The target is immunity protein 50 of a polymorphic toxin system from Microbacterium, and the binder is a small helical protein of 94 residues.

Target sequence: MRPFGPRSYVVSLEVPFGFGDDVELDHDPASLRHGLKPFLRIDLTLYELPIPDFTTTYGIYFATPPLAEQLRPLRGLREREFSLSFDPQMQELGAFEGKQLPELVCFDVTGTFGVDDFSHVEGEADLLVSQRAAAALRRFDLGQLGTIRRFRRAR

Starting binder sequence, the first working design: NKKRKLFKLLRKIHKILAKAFQKLLYLDDDDEEIKKVVEELEEEIKESFEETLEAATDEEERKWIEEIRDKFLEVFGTNNNPLALIFTLVKILK

Modelled complex:
């Protein structure tokens, strides 16, 4: 017997990244609001380690390779190229002594709410996921601040 | 390290900016909601500076935090596009 109706979930994630020197924007920041693509090149710095298996910054999402393997069959993500380095200021503090940059896969969200497994809707900053995407994510470390909650549309 | 509270603050503020940016990215042409996001952003940033200054005891570190705070507050005093405002603030963090 099937459970009642499909459910959607809102995923809130930790943000362990800053902008690197080589980040490139598609358009003047003053014009970004009207559907313009914000990024030509994603170049980030890492503020901390360890990081969760699923993280985000500025509308893009990052998964460790084992999690990425679970997400690739799902609908609504597109892989993107990116570069990553240690944040110089945190490195000065010794935050990364004896550590290596994590291997990550970068995703854009391309899905449609109610159709695909990953999407965004107007008025919700956090990621919308299907029930099966939520189930996959629950098997991984989302960190202390990472949450998955049922989506309830505000009127 | 004498800069520990400063760098923790900068990391926190960048996380706040990233979330505000994401909200603005998914809000289309709703001036009232955009204004609310910018107001909440300014409040969160001011609170973060205040909390950090209350905890900071090293005078040189306090000076650095206050200098960055003053630069941030100057940016909020303009009528810039909200996304441009966020990118200007990100530049200060670098």
């Amino acid at each position: 017997m099937r459970p009642f109706g499909p459910r959607s979930y809102v995923v809130s994630l930790e943000v362990p990244f800053g902008f690197g020197d080589d980040v490139e924007l598609d358009h003047d920041p003053a014009s970004l609001r009207h559907g313009l693509k914000p990024f030509l090149r994603i170049d980030l710095t890492l503020y901390e380690l360890p990081i969760p298996d699923f993280t985000t910054t500025y509308g893009i999402y990052f998964a460790t390779p084992p999690l990425a393997e679970q997400l690739r069959p799902l609908r609504g993500l597109r892989e993107r190229e990116f570069s990553l380095s240690f944040d110089p200021q945190m490195q000065e503090l010794g935050a990364f002594e004896g550590k290596q940059l994590p291997e990550l896969v970068c995703f854009d969200v391309t899905g449609t709410f109610g159709v695909d497994d990953f999407s965004h809707v107007e008025g919700e900053a956090d990621l919308l996921v299907s029930q099966r995407a939520a189930a996959a994510l629950r098997r991984f470390d989302l960190g202390q601040l990472g949450t998955i909650r049922r989506f309830r549309r505000a009127r | 390290n004498k800069k520990r509270k400063l760098f923790k603050l900068l990391r926190k503020i960048h996380k706040i900016l990233a979330k505000a940016f994401q909200k603005l990215l998914y809000l289309d042409d709703d001036d009232e909601e955009i204004k609310k996001v910018v107001e909440e952003l300014e409040e969160e940033i001011k609170e973060s500076f205040e909390e950090t200054l209350e905890a900071a005891t090293d005078e040189e570190e306090r000076k650095w935090i206050e200098e960055i705070r003053d630069k941030f507050l100057e940016v909020f005093g303009t009528n810039n596009n909200p996304l441009a405002l966020i990118f200007t603030l990100v530049k200060i963090l670098k």

Every structure and every verdict on binding here comes from computation; nothing has been measured in the laboratory.

The first mutant carries two substitutions, K23→E in helix 1 and F87→R in helix 4. It ranks worse than the starting design, so neither is kept. In the starting design, the binder's K23 lies against the target's A125, while F87 rests on the target's F19 and L25, an oily patch. The model does not place either new side chain dependably, so their new contacts cannot be read. A plausible reason for the predicted loss is that R87 brings a charge to a spot where an oily ring had been, but the pair does not show how much each substitution contributes.

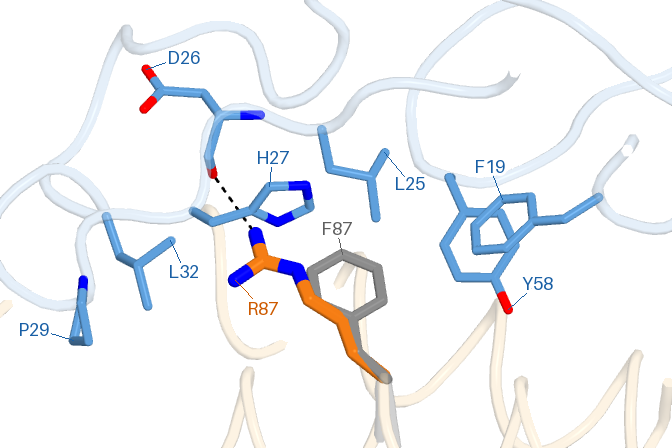
F87→R in helix 4 of the binder, with the old side chain in gray, the new one in orange, and target residues including F19, L25 and P29 in blue. Here and below, any dashes link polar atoms that lie close in one sampled model; the description keeps to bonds found in a majority of the models.

The second mutant has a single substitution, Y26→E, near the end of helix 1. It ranks far worse, and the working design stays as it is. Y26 lies against the target's H120, at the edge of a loop that also contains the acidic residues E122 and E124. The position of E26 is uncertain in the model. The likely problem is that the substitution removes an aromatic ring and puts a negative charge near others of the same sign. Because Y26→E is alone here, the large predicted loss belongs to it.

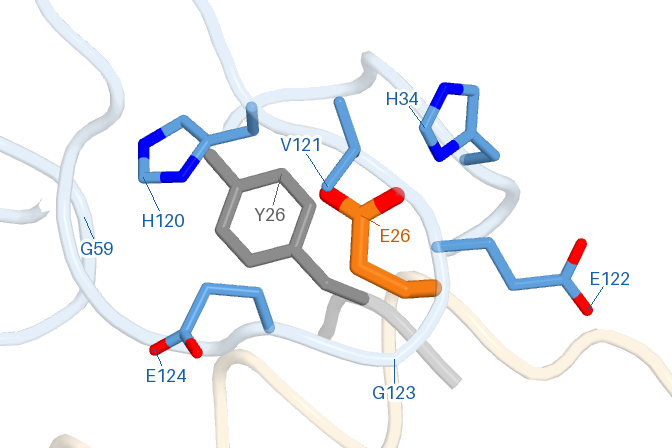
Y26→E in helix 1 of the binder, shown with target residues including H120, E122, G123 and E124.

Next comes L83→F, in helix 4. This mutant ranks far better and becomes the new working design, so F83 is carried forward. Both the old leucine and the new phenylalanine sit against the target's L32, so the partner is unchanged. What differs is the size of the side chain: phenylalanine offers a larger oily surface to an oily neighbor, which probably accounts for some of the predicted gain. Elsewhere, the binder's F7 now also touches the target's E92. With only one substitution made, the improvement can be credited to position 83.

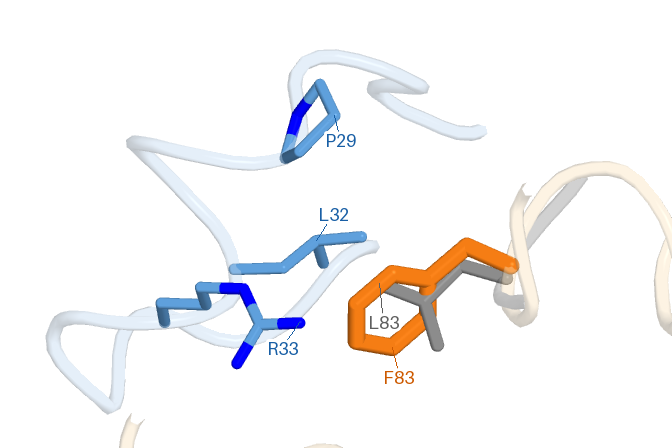
L83→F in helix 4 of the binder, shown with the target's P29, L32 and R33.

Another mutant pairs R11→F with Q22→R, both in helix 1. It ranks far worse, and both substitutions are dropped. In the working design, R11 lies against the target's Y47 and M90 and forms a salt bridge with E48. Q22 hydrogen-bonds to the target backbone at G59 and A125, and to Y61. Neither replacement has a trustworthy position in the model. Phenylalanine has no charge with which to answer E48, which may explain part of the large predicted loss; the share due to Q22→R remains unknown.

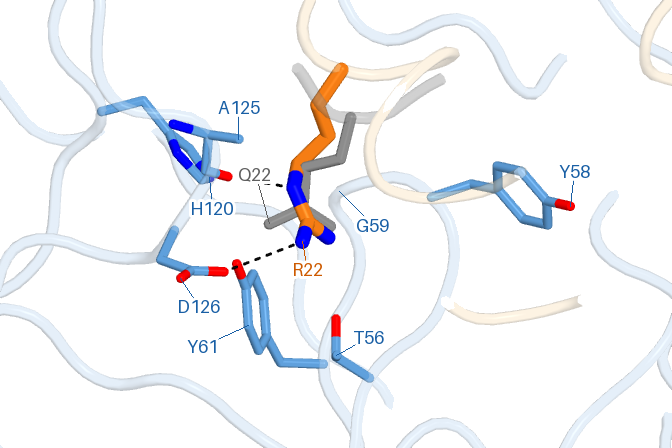
Q22→R in helix 1 of the binder, shown with target residues including G59, Y61 and A125.

D29→M changes a loop residue just after helix 1. The mutant ranks far worse and is set aside. D29 forms a salt bridge with the target's R33, whereas M29 has no lasting contact with the target. Losing a negative charge that pairs with a positive one is a reasonable explanation. The effects also reach further: K15 loses its salt bridge with the target's E48, and Y26 loses a backbone-to-backbone hydrogen bond with G123. A few new contacts appear, including L27 against G123 and D28 against H34, but they do not make up for the change in the prediction.

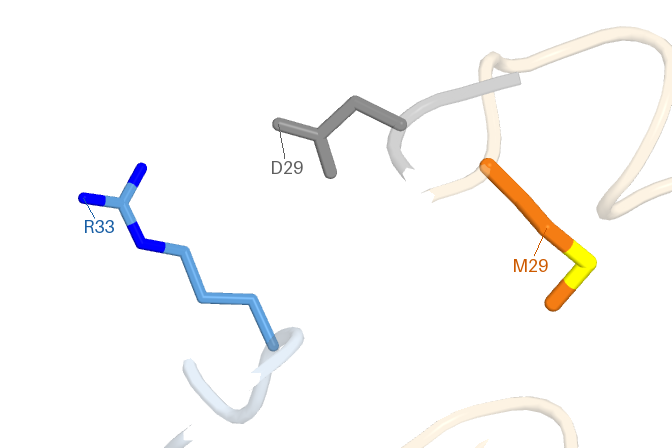
D29→M in the loop after helix 1 of the binder, shown with the target's R33.

The following mutant combines L17→V and K19→Q, again in helix 1. It ranks worse, and the working design keeps L17 and K19. Position 17 only grazes the target's Y58, with leucine or with valine. K19 has more to lose: it hydrogen-bonds to the backbone of the target's L13 and rests on V15, while Q19 makes only slight contact with A125. The shorter, uncharged glutamine probably cannot replace what lysine does here. Even so, the two substitutions were made together, and F7 also loses its contact with E92, so the cause is not settled.

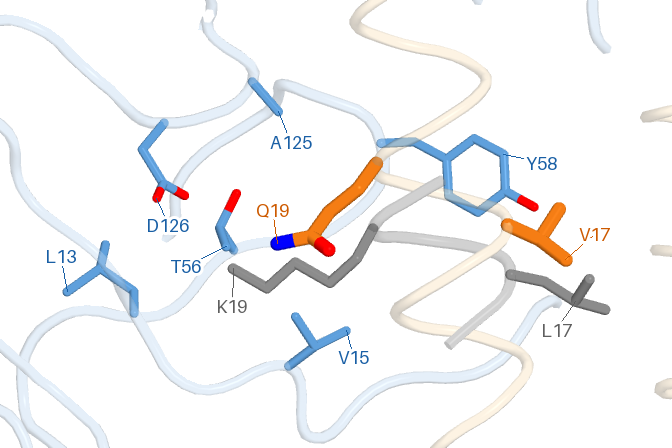
K19→Q and L17→V in helix 1 of the binder, shown with target residues including L13, V15, Y58 and A125.

F21→M in helix 1 and F87→N in helix 4 are then tried together. This mutant ranks worse, and both phenylalanines stay. F21 touches the target's L32, P38 and Y58; M21 keeps only Y58. F87 lies against L25 and H27; N87 keeps H27, adding a hydrogen bond to it, but gives up L25. A polar side chain suits the oily L25 poorly, which may be why the new hydrogen bond does not rescue the design. F7 also loses E92 once more, and the pair leaves the blame undivided.

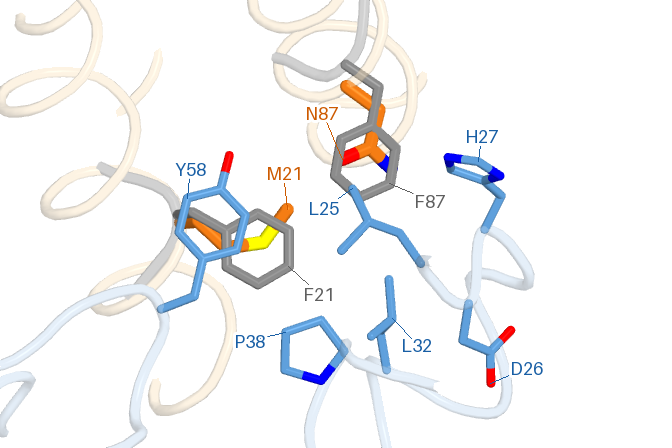
F87→N and F21→M in the binder, shown with target residues including L25, H27, L32, P38 and Y58.

The next mutant pairs K2→P, in the loop before helix 1, with F21→W. It ranks better and becomes the working design, carrying both P2 and W21 forward. Position 2 has no lasting contact with the target before or after. W21 still lies against the target's L32 and Y58, though it gives up P38, and F83 now reaches H34 as well. A broad aromatic side chain fits among these oily and aromatic neighbors, so W21 may be behind the predicted gain. That is only an inference, since K2→P was never tried alone.

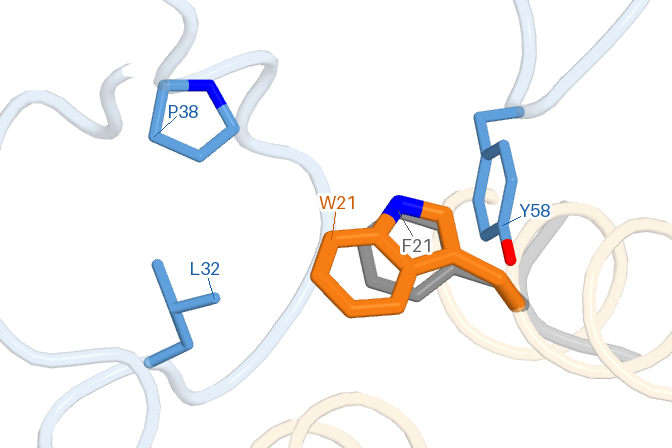
F21→W in helix 1 of the binder, shown with the target's L32, P38 and Y58.

F7→D and Q22→E, both in helix 1, make up another mutant. It ranks far worse, and neither is kept. F7 lies against the target's Q89, E92 and L93, and Q22 makes the hydrogen bonds to G59, A125 and Y61 described earlier. The model gives no reliable placement for either acidic replacement. D7 would trade an oily ring for a negative charge close to the target's own E92, a likely source of trouble. Whether E22 does equal harm cannot be told from this pair.

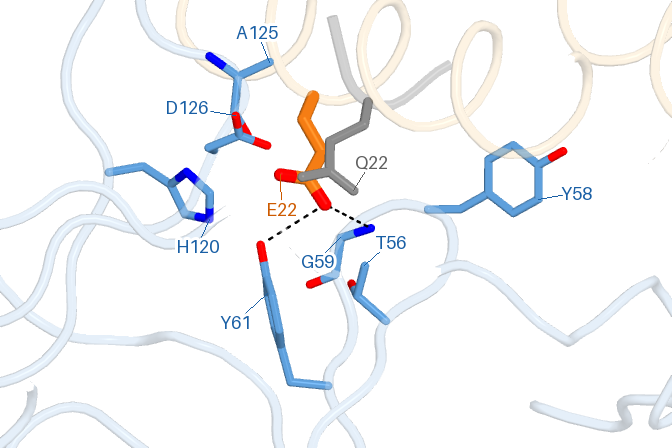
Q22→E in helix 1 of the binder, shown with target residues including G59, Y61, A125 and D126.

H14→E in helix 1 and T88→K in helix 4 come next. The mutant ranks better, so E14 and K88 join the working design. Strikingly, E14 keeps the whole set of contacts that H14 had: it touches the target's G18, Y47 and Y58, and hydrogen-bonds to both tyrosines and to the backbone of F19. K88, like T88, has no lasting contact with the target. The visible change is at R11, which gains a salt bridge with the target's D87 and a hydrogen bond to Q89, while F83 loses H34. These new polar contacts may help explain the predicted gain, but neither substitution can be given the credit alone.

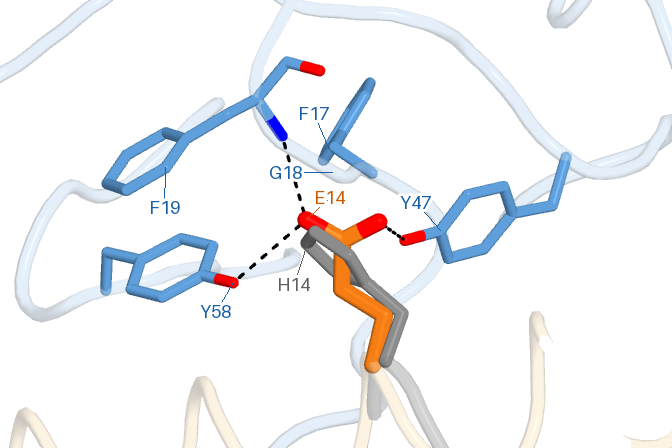
H14→E in helix 1 of the binder, shown with target residues including G18, F19, Y47 and Y58.

The same region is revisited with E14→Y, joined by F87→I in helix 4. This mutant ranks far worse, and E14 and F87 remain. Y14 still touches G18 and Y47 but loses Y58 and all of E14's hydrogen bonds. I87 keeps L25 but loses F19, V23 and P29. Isoleucine is oily, so oiliness alone does not seem to be enough at position 87; the smaller side chain without a ring covers less of the patch. Contacts made by N1, R4 and R11 also disappear, and the two substitutions cannot be separated.

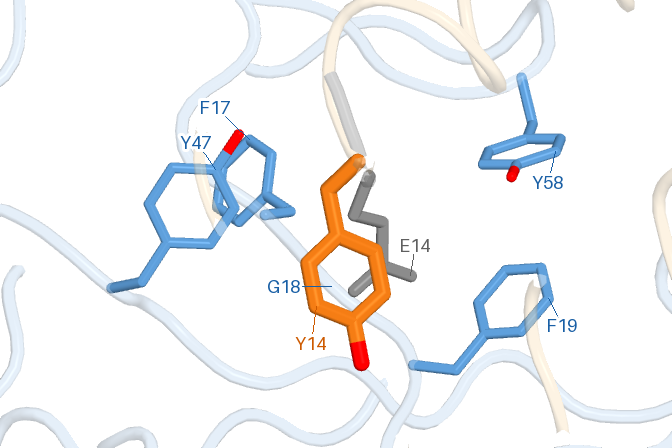
E14→Y in helix 1 of the binder, shown with target residues including G18, F19, Y47 and Y58.

D28→G, in the loop after helix 1, is paired with A84→V in helix 4. The mutant ranks about level with the working design, which is left unchanged. D28 sits close to the target's E122, a neighbor of like charge, and G28 only skims E122 and R33. Removing that mismatch might be expected to help, yet no gain is predicted. A84 touches P29 and A30, and V84 keeps only P29. The contacts do not explain why these changes balance out.

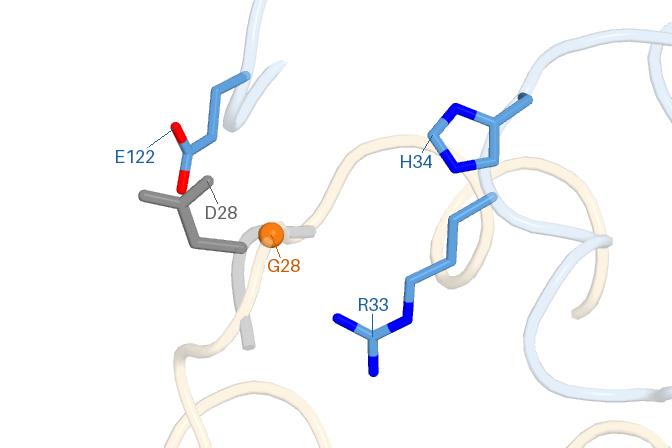
D28→G in the loop after helix 1 of the binder, shown with the target's R33, H34 and E122.

F7→Y in helix 1 and N81→H, in the loop before helix 4, form the next mutant. The prediction barely moves, and neither substitution is adopted. Y7 keeps F7's contacts with Q89, E92 and L93, and adds a hydrogen bond to E92. N81 hydrogen-bonds to the backbone of the target's A30, whereas H81 rests on P29 instead. Y7 preserves the aromatic ring, which may be why it is tolerated.

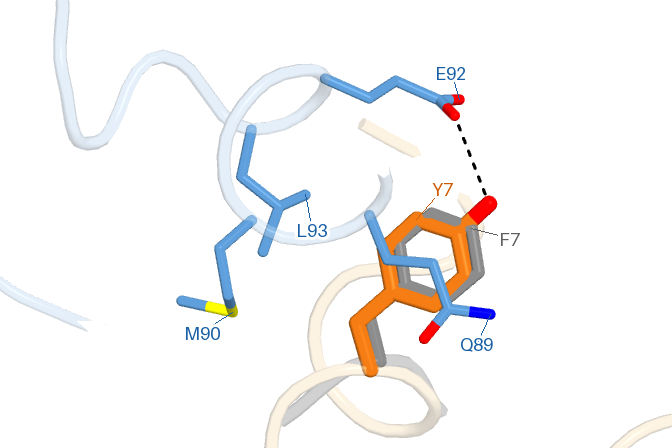
F7→Y in helix 1 of the binder, shown with the target's Q89, M90, E92 and L93.

F7→Y is then tried by itself. Again the mutant ranks about the same, and F7 stays. The contacts match those just described, including the added hydrogen bond to E92. The extra bond brings no predicted gain, perhaps because the ring already does most of the work. Together, the two mutants suggest that N81→H matters little either, at least alongside Y7.

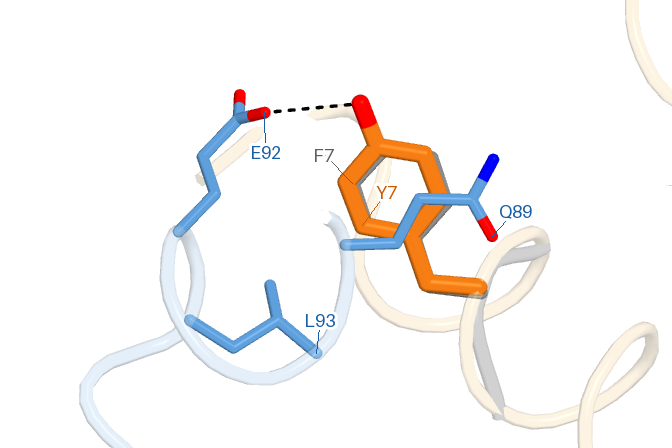
F7→Y alone in helix 1 of the binder, shown with the target's Q89, E92 and L93.

R11→L in helix 1 and V90→N in helix 4 are made together. This mutant ranks far worse, and the working design stands. R11 touches Y47, D87 and M90, with a salt bridge to D87 and a hydrogen bond to Q89; L11 keeps only Y47. N90 stays against F19 and even gains a hydrogen bond to Y58. Losing the positive charge that faces D87 is the likelier weakness, although the pairing leaves room for doubt.

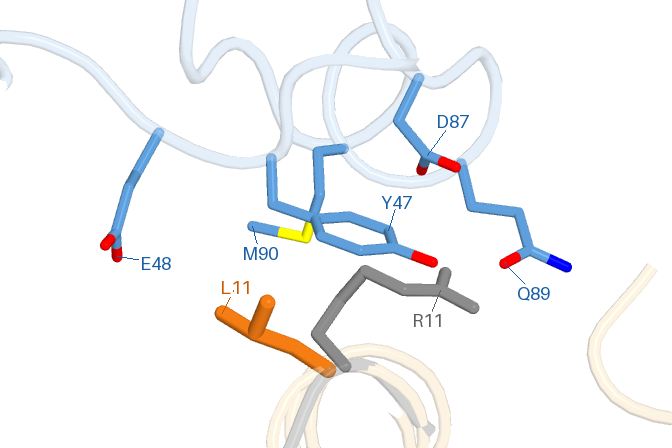
R11→L in helix 1 of the binder, shown with the target's Y47, E48, D87, Q89 and M90.

The best design overall is therefore the one carrying K2→P, H14→E, F21→W, L83→F and T88→K, and it ranks far better than the starting design.

Final binder sequence: NPKRKLFKLLRKIEKILAKAWQKLLYLDDDDEEIKKVVEELEEEIKESFEETLEAATDEEERKWIEEIRDKFLEVFGTNNNPFALIFKLVKILK

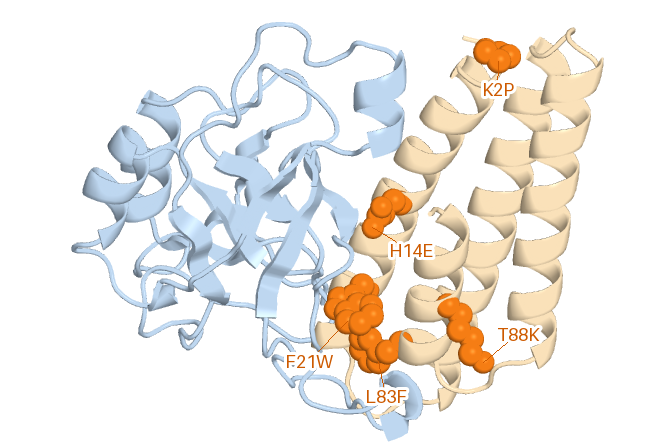
The whole final complex, with the target in pale blue, the binder in pale orange, and the side chains that differ from the start as orange spheres.

What do the predictions favor against this target? The firmest lessons come from substitutions tried alone. Position 83 favors phenylalanine over leucine against L32. Position 26 favors tyrosine over glutamate beside H120, and position 29 favors aspartate, which can pair with R33, over methionine. Position 7 accepts phenylalanine or tyrosine equally well; aspartate appears only in a losing pair.

Other lessons are more tentative, because the substitutions came in pairs. Position 87 seems to need phenylalanine on the oily patch around F19 and L25, since arginine, asparagine and isoleucine all appear in mutants that rank worse. Position 11 seems to need arginine near E48 and D87, and position 22 glutamine near G59, Y61 and A125. Tryptophan at 21 and glutamate at 14 both belong to predicted gains, but neither was tested alone. Positions 28, 81 and 84 look more forgiving.

The main things to avoid are charged or polar side chains on the oily patch, the loss of charges that pair with the target, and new negative charge near E122 and E124. That last caution is not absolute: D28 already sits near E122, and removing it brings no predicted gain.